# An antibody Fv against a FeoC domain protein

The target is the transcriptional regulator HTH-type FeoC domain-containing protein from Coxiellaceae.

Target sequence: MLLSLKDFLKKRKTISLQELTSYFCKNPQIIRCMLEHWIRKGKVSRLIIKSVSCNNNKRCQSCLSQISETYQWIDKQT

Starting Fv, numbered sequentially along its heavy (H:) and light (L:) chains: VH: EVQLVESGGGLVQPGRSLRLSCTASGFSILIVLISWVRQAPGKGLEWVAEILSDGDEAHTEYAESVKGRFTISRDDSKSIVYLQMNSLRTEDTALYYCTRAGMLPVKSGGYSYSAMDVWGKGTTVTVSS VL: DIQMTQSPSSVSASVGDRVTITCRASQSISNYLNWYQQKPGKAPKLLIYAASTLYSGVPSRFSGSGSGTDFTLTISSLQPEDFASYFCQQNLRYPLTFGGGTKVEME

The two are predicted to dock like this:
């Protein structure tokens, strides 16, 4: 699975943890552990992407902050 | 309940071999990062090797100082991680720790992070003539 | 390889003192920095991970800060049980590397 995870990420370039867990049908912690190995190999980086959704209505403004755990393939120089 | 227990240390002559064992209990060693870290007497900590296995494939990494001489491996049926140490040198003299890197929550960031959260007590290797 | 330079190598302090230990990485490691405490004859224990997150059960007098190359561990009010050695460690890239350690000892 480690090699298939690497190859999938290399194709997709950028992908969320949620999409990875859905594709591989695995517990998120399992996916994270394997990604930690590829991070240490210099192939992948973890990006925490914060998105903000604001609901503007006449009486109040509310904003939802959502955090996406995203992984990016690191293209190396050849 | 979660424990790592090292064994197999001892006194050996330079050029000889020794195999360390790390017995895990209270957790599965499948899809868990396991490292060996050593500490020479009166010195700091040095990472030695790491293994990650998904049951079919095992991936290993080594410090340059031990590459080609040491081999990290595992026996899933016994929940044991091994460090085979060949061609031992006096500078390999150290207390050898087995460690597990847990996936720990980072509350402010909403993600999990790997850090060495479980350590054994260590096993002593002395390489001397 | 990422070198971790830790300073000071030792500090003499009294109970109640504020103690600050620094760690510098030879290249950016983002927040991939952990702090460990080691008492004589004992295995290291995790204190702080991801530069600033306290490990479960660690007293709030410990705090970590920094990102990139410069990191700090602070003990806001030193307690008798805090006399120990402290190590930083980067886990962004193989080989994983530790700082040289800082011994905090009673004045």
């Amino acid at each position: 699975m480690l090699l298939s995870l690497k190859d999938f990420l290399k194709k997709r370039k950028t992908i969320s943890l949620q999409e990875l867990t859905s594709y591989f049908c695995k517990n998120p912690q399992i996916i994270r552990c394997m990604l930690e190995h590829w991070i240490r190999k210099g192939k992948v980086s973890r990006l925490i992407i914060k998105s903000v959704s604001c609901n503007n209505n006449k009486r109040c403004q509310s904003c939802l902050s959502q955090i996406s755990e995203t992984y990016q393939w690191i293209d190396k120089q050849t | 309940e979660v424990q790592l227990v090292e064994s197999g240390g001892g006194l050996v002559q330079p050029g000889r071999s020794l195999r360390l064992s790390c017995t895990a209990s209270g957790f599965s060693i499948l899809i868990v990062l396991i490292s060996w870290v050593r500490q020479a007497p009166g010195k700091g900590l040095e990472w030695v090797a790491e293994i990650l296995s998904d049951g079919d494939e095992a991936h290993t990494e080594y410090a340059e100082s031990v590459k080609g001489r040491f081999t990290i491996s595992r026996d899933d049926s016994k929940s044991i991680v091994y460090l085979q140490m060949n061609s031992l040198r006096t500078e390999d003299t150290a207390l050898y720790y087995c460690t597990r890197a847990g996936m720990l929550p980072v509350k402010s960031g909403g993600y999990s992070y790997s850090a060495m959260d479980v350590w054994g007590k260590g096993t002593t290797v002395t390489v001397s003539s | 390889d990422i070198q971790m330079t830790q300073s000071p190598s030792s500090v003499s302090a009294s109970v109640g003192d504020r103690v600050t230990i620094t760690c510098r990485a030879s290249q950016s490691i983002s927040n991939y920095l952990n702090w460990y405490q080691q008492k004589p004859g004992k295995a290291p224990k995790l204190l702080i991970y991801a530069a600033s997150t306290l490990y479960s059960g660690v007293p709030s007098r410990f705090s970590g800060s920094g990102s990139g190359t410069d990191f700090t561990l602070t003990i806001s009010s030193l307690q008798p049980e805090d006399f120990a050695s402290y190590f930083c460690q980067q886990n962004l890239r193989y080989p994983l590397t530790f700082g040289g350690g800082t011994k905090v000892e009673m004045e």

None of these binders has been made or tested, and every structure and binding effect is a computed prediction.

## CDR-L3 and the target helix

Q: Does L:Tyr94Phe give better predicted affinity than the starting design, our first reference?

A: No, far poorer. L:Tyr94 lies against target His37, Arg40 and Lys41, hydrogen-bonds to His37, and shares a backbone hydrogen bond with Arg40. The mutant cannot be placed reliably on the target. Phenylalanine lacks only the hydroxyl, which suggests that the bond to His37 matters.

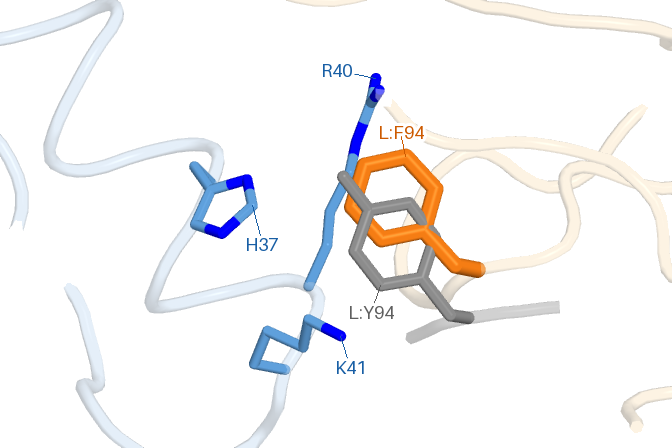
L:Tyr94Phe, with the old side chain gray, the new one orange, and target His37, Arg40 and Lys41 blue. Throughout, dashed lines are the polar contacts of just the one model drawn; the text follows the consensus of the predictions, so the two can differ.

Q: Is L:Leu96Asp expected to give the target a stronger partner?

A: No, a much weaker one. L:Leu96 rests on target Arg40, and no dependable complex emerges with aspartate. An acid beside arginine may look attractive, but it probably removes nonpolar support from a residue already paired with H:Glu50.

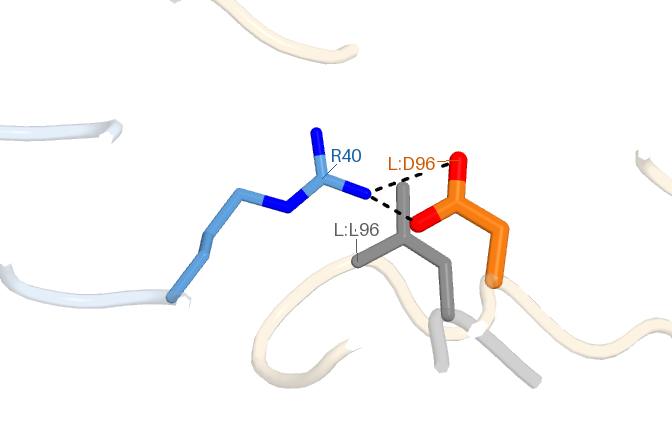
L:Leu96Asp beside target Arg40.

Q: Does L:Asn91His raise, lower or preserve predicted binding?

A: It lowers it. L:Asn91 only grazes target Glu36 and Arg40. A bulkier ring may crowd that area, although the mutant's placement is too uncertain to show it.

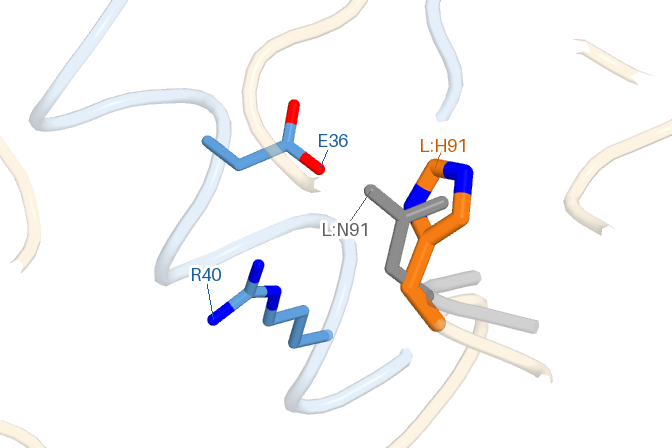
L:Asn91His near target Glu36 and Arg40.

## CDR-H2 and the target's N-terminus

Q: Do H:Glu57Asp and H:Ala58Ile together tend to improve or spoil modelled binding?

A: They seem to do neither. H:Glu57 brushes target Leu3, and the aspartate brushes Met1 and Leu2 as well. Neither residue at H:58 keeps a steady contact. Although H:Asp54 gains packing on target Met1, the starting design remains the reference.

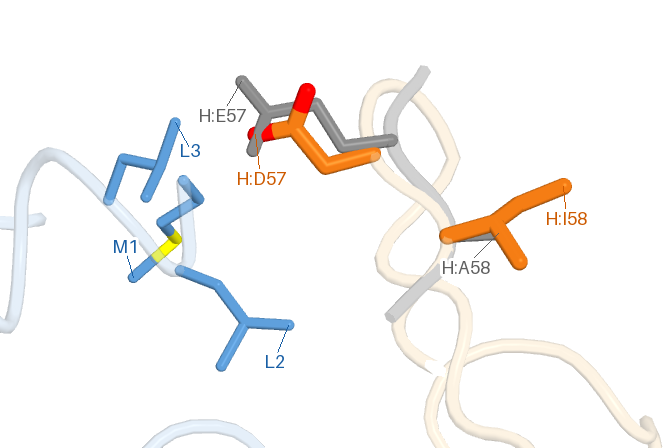
H:Glu57Asp and H:Ala58Ile with target Met1, Leu2 and Leu3.

## The target's strands and helical face

Q: Does H:Tyr111Thr give better computed affinity than the reference has?

A: Yes, better affinity, and this becomes the reference. The tyrosine lies against target Arg46, Ile48 and Glu69, whereas threonine keeps only Ile48. Elsewhere, H:Asp54 gains packing on target Met1, and H:Met103 on Cys33. The smaller side chain may let the other parts of the interface settle closer.

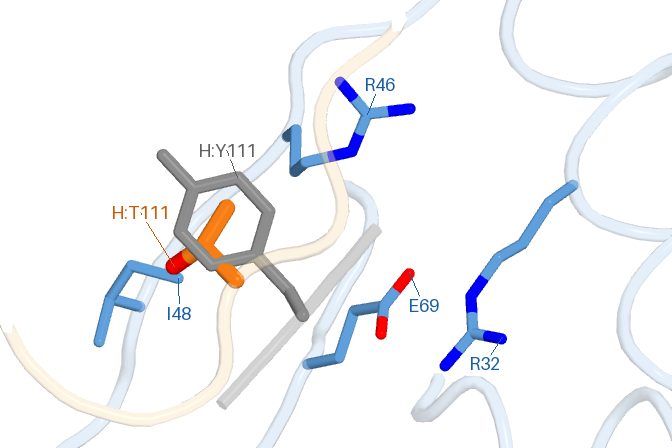
H:Tyr111Thr among target Arg32, Arg46, Ile48 and Glu69.

Q: Would you expect L:Arg93Asp to make a stronger partner?

A: The prediction is a far weaker one, with no trustworthy bound arrangement. L:Arg93 hydrogen-bonds to the backbone of target Ile39 and leans on Arg40 and Gly42. Aspartate is shorter and cannot donate a side-chain hydrogen bond to a carbonyl, which plausibly explains the loss.

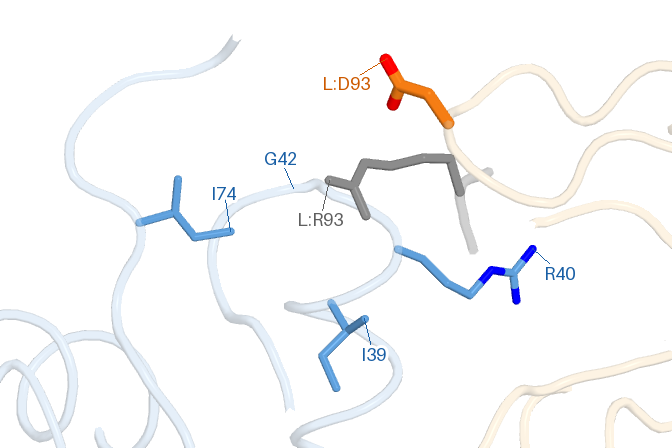
L:Arg93Asp with target Ile39, Arg40, Gly42 and Ile74.

Q: Is predicted binding raised, lowered or preserved by H:Leu33Asp?

A: It is lowered sharply. H:Leu33 sits against target Cys33, while the mutant finds no convincing fit. A carboxylate here would probably have to shed water and approach the like charge of target Glu36.

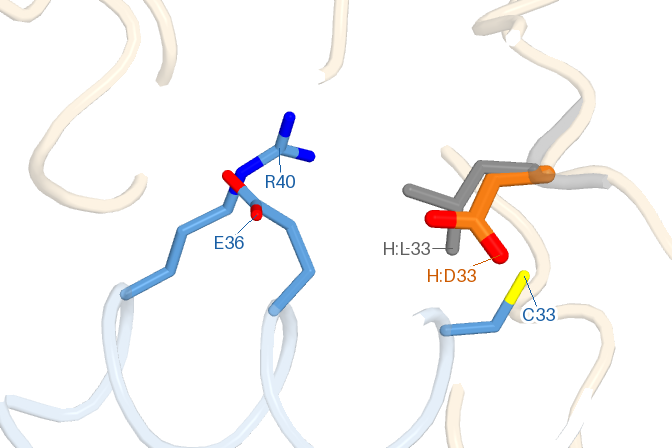
H:Leu33Asp laid onto the reference's pose, with target Cys33, Glu36 and Arg40.

Q: Does H:Gly109Leu tend to improve or spoil computed binding?

A: It improves it greatly and is carried forward. Glycine skims target Ile67, leucine lightly touches both Ile48 and Ile67, and H:Thr111 gains a hydrogen bond to target Arg32. These modest contacts hardly explain so large an effect. Replacing a flexible glycine may steady the loop.

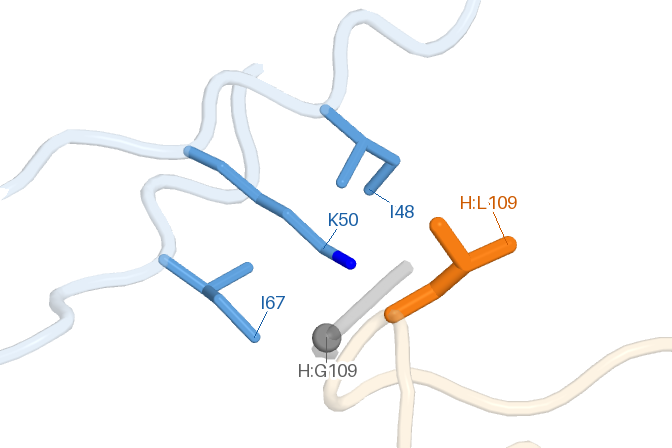
H:Gly109Leu near target Ile48, Lys50 and Ile67.

## CDR-H1

Q: Do H:Ile31Tyr and H:Leu33Ala together give better predicted affinity?

A: Yes, and both mutations join the reference. H:Ile31 rests on target Ile30. Tyrosine keeps that contact, reaches Met1 and Met34, and hydrogen-bonds to Lys26. H:Ala33 only grazes target Cys33, where leucine sits snugly.

Elsewhere, H:Asp56 bonds to the backbone of target Met1, H:Glu61 meets His37, H:Ser114 trades packing on Glu36 for a backbone hydrogen bond, and H:His59 leaves Leu3. This step alone cannot divide the credit between the mutations.

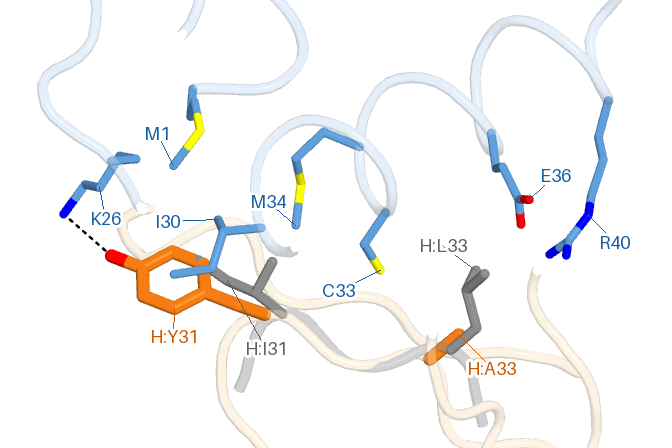
H:Ile31Tyr and H:Leu33Ala with target Met1, Lys26, Ile30, Cys33, Met34, Glu36 and Arg40.

Q: Does H:Tyr31Gly offer the target a stronger partner than the reference?

A: No, a weaker one is predicted. Glycine gives up the tyrosine's packing and hydrogen bond, leaving faint contact with target Cys33 and Met34. H:His59 regains target Leu3, but H:Asp54 loses its packing on Leu2, and the bonds from H:Asp56 to Met1 and H:Gly110 to Arg32 disappear. The tyrosine therefore appears to contribute, at least relative to having no side chain.

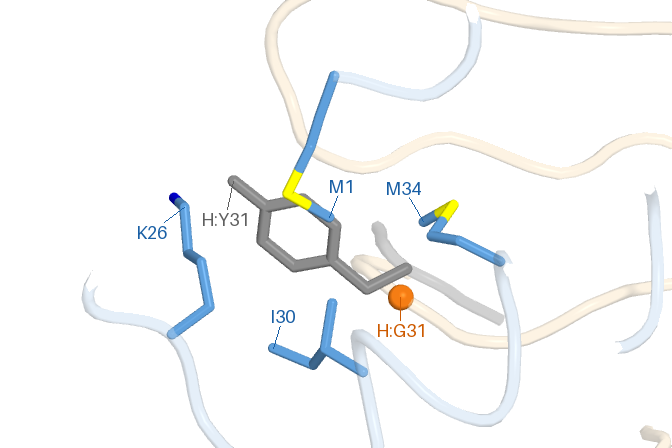
H:Tyr31Gly beside target Met1, Lys26, Ile30 and Met34.

## CDR-H3 and its neighbouring loops

Q: Do H:Asp54Phe and H:Thr111Trp together raise, lower or preserve modelled binding?

A: They lower it severely, leaving no reliable complex. H:Asp54 nestles against target Met1 and Leu2 and hydrogen-bonds to their backbone. H:Thr111 bonds to target Arg32 and Glu69 and touches Ile48. Large aromatic rings could disrupt either polar network, so neither mutation can be blamed alone.

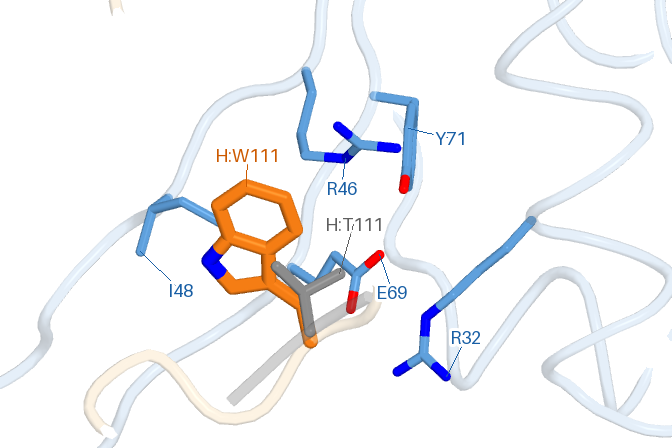
H:Thr111Trp among target Arg32, Arg46, Ile48, Glu69 and Tyr71.

Q: Is H:Tyr113Phe predicted to improve or spoil binding?

A: Apparently neither, so tyrosine stays. Both rings lie against target Arg46, which gains hydrogen bonds from H:Thr111 and L:Tyr32 in the mutant without evident benefit. This hydroxyl seems dispensable, unlike that of L:Tyr94.

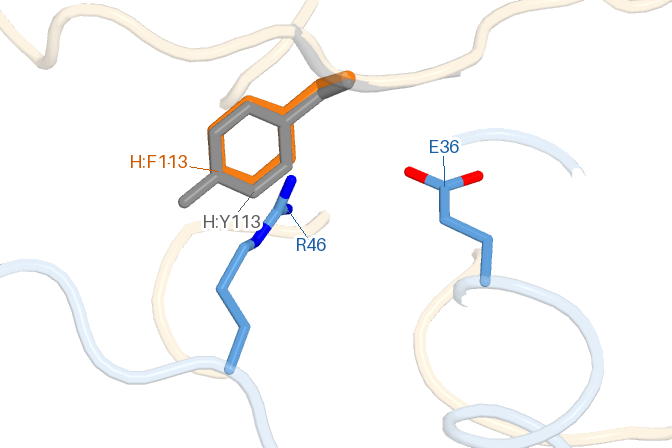
H:Tyr113Phe with target Glu36 and Arg46.

Q: Does H:Gly110Asp give better computed affinity?

A: No, about equal affinity, and the reference stands. Glycine's backbone bond to target Arg32 gives way to aspartate packing on Ile67, while H:Leu109 settles onto Ile48. The gains and the loss may cancel.

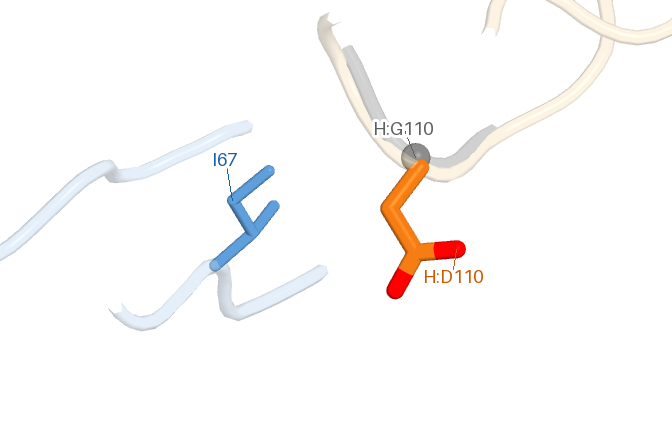
H:Gly110Asp beside target Ile67.

Q: Are H:Leu109Asp and L:Leu92Tyr together expected to make a stronger partner?

A: No, an equivalent one, and neither is kept. H:Asp109 brushes target Ile48 and Ile67 as leucine does, and also Lys50. L:Tyr92 rests on target Ile39, where leucine only skims Ile39 and Arg40.

H:Met103 gains target Gln29, and H:Ser112 packs and bonds with Arg32. Against that, H:Thr111 loses its bonds to Arg32 and Glu69, and H:Glu61 its packing on Lys41. Position H:109 may not need a hydrophobic side chain, unless the two mutations offset each other.

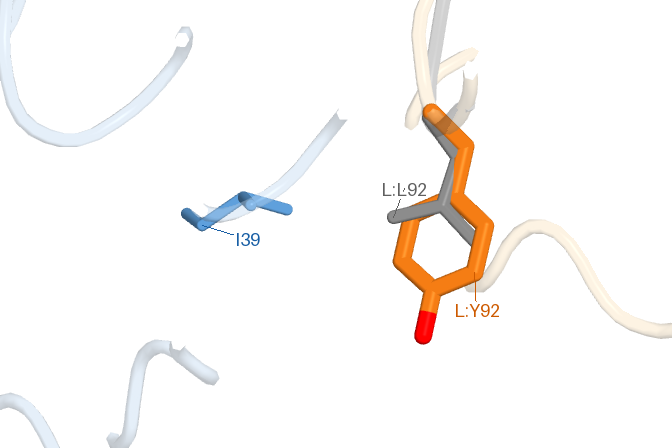
L:Leu92Tyr beside target Ile39.

Q: Does H:Leu52Ser raise, lower or preserve predicted binding?

A: It lowers it greatly. H:Leu52 fits among target Leu2, Met34 and His37, whereas serine scarcely reaches His37. H:Asp54 loses its packing on target Leu2, and H:Asp56 and H:Gly110 lose their bonds to Met1 and Arg32. New packing by H:His59 on target His37 and Trp38, and by H:Ser114 on Glu36, does not compensate. Serine probably leaves a hydrophobic hollow unfilled.

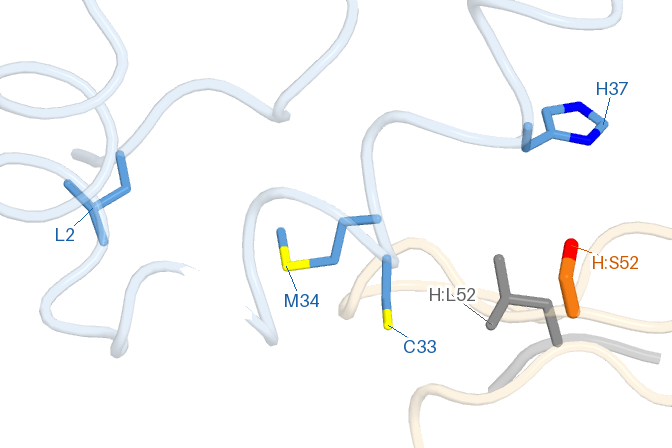
H:Leu52Ser among target Leu2, Cys33, Met34 and His37.

## The whole interface

The best design carries H:Ile31Tyr, H:Leu33Ala, H:Gly109Leu and H:Tyr111Thr. It is predicted to bind far better than the start, with a confidently modelled interface.

Its sequence: VH: EVQLVESGGGLVQPGRSLRLSCTASGFSILYVAISWVRQAPGKGLEWVAEILSDGDEAHTEYAESVKGRFTISRDDSKSIVYLQMNSLRTEDTALYYCTRAGMLPVKSLGTSYSAMDVWGKGTTVTVSS VL: DIQMTQSPSSVSASVGDRVTITCRASQSISNYLNWYQQKPGKAPKLLIYAASTLYSGVPSRFSGSGSGTDFTLTISSLQPEDFASYFCQQNLRYPLTFGGGTKVEME

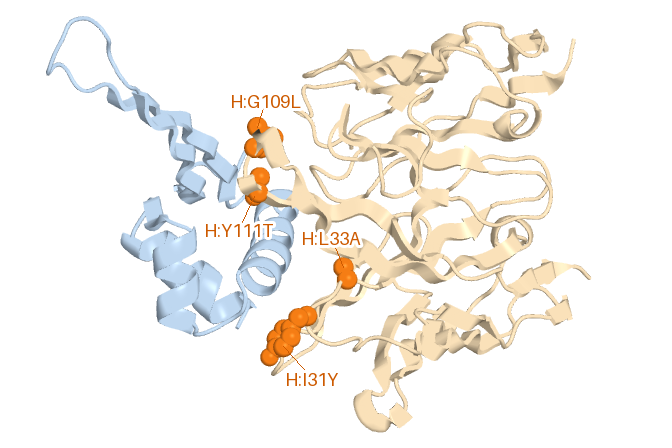
The final complex, with the target pale blue, the binder pale orange, and side chains that differ from the start as orange spheres.

The predictions favor a binder that surrounds target Arg40 and its helix. That means a hydroxyl-bearing ring at L:94, a long hydrogen-bond donor at L:93, a nonpolar side chain at L:96, and asparagine over histidine at L:91. H:Glu50 and H:Glu61 form salt bridges with target Arg40 and Lys41, though no step tests them.

Around target Met1, Leu2 and Met34, they favor hydrophobic bulk at H:52 and tyrosine at H:31, accompanied by alanine at H:33. H:Asp54 supplies hydrogen bonds to the target backbone there. Toward the target's strands, small, polar threonine is preferred to tyrosine at H:111, and leucine to glycine at H:109. Positions H:57, H:58, H:110 and H:113 tolerate the changes tried.

The changes to avoid are aspartate at H:33, L:93 or L:96, loss of the L:Tyr94 hydroxyl, very small residues at H:31 or H:52, and large aromatics at H:54 and H:111 together.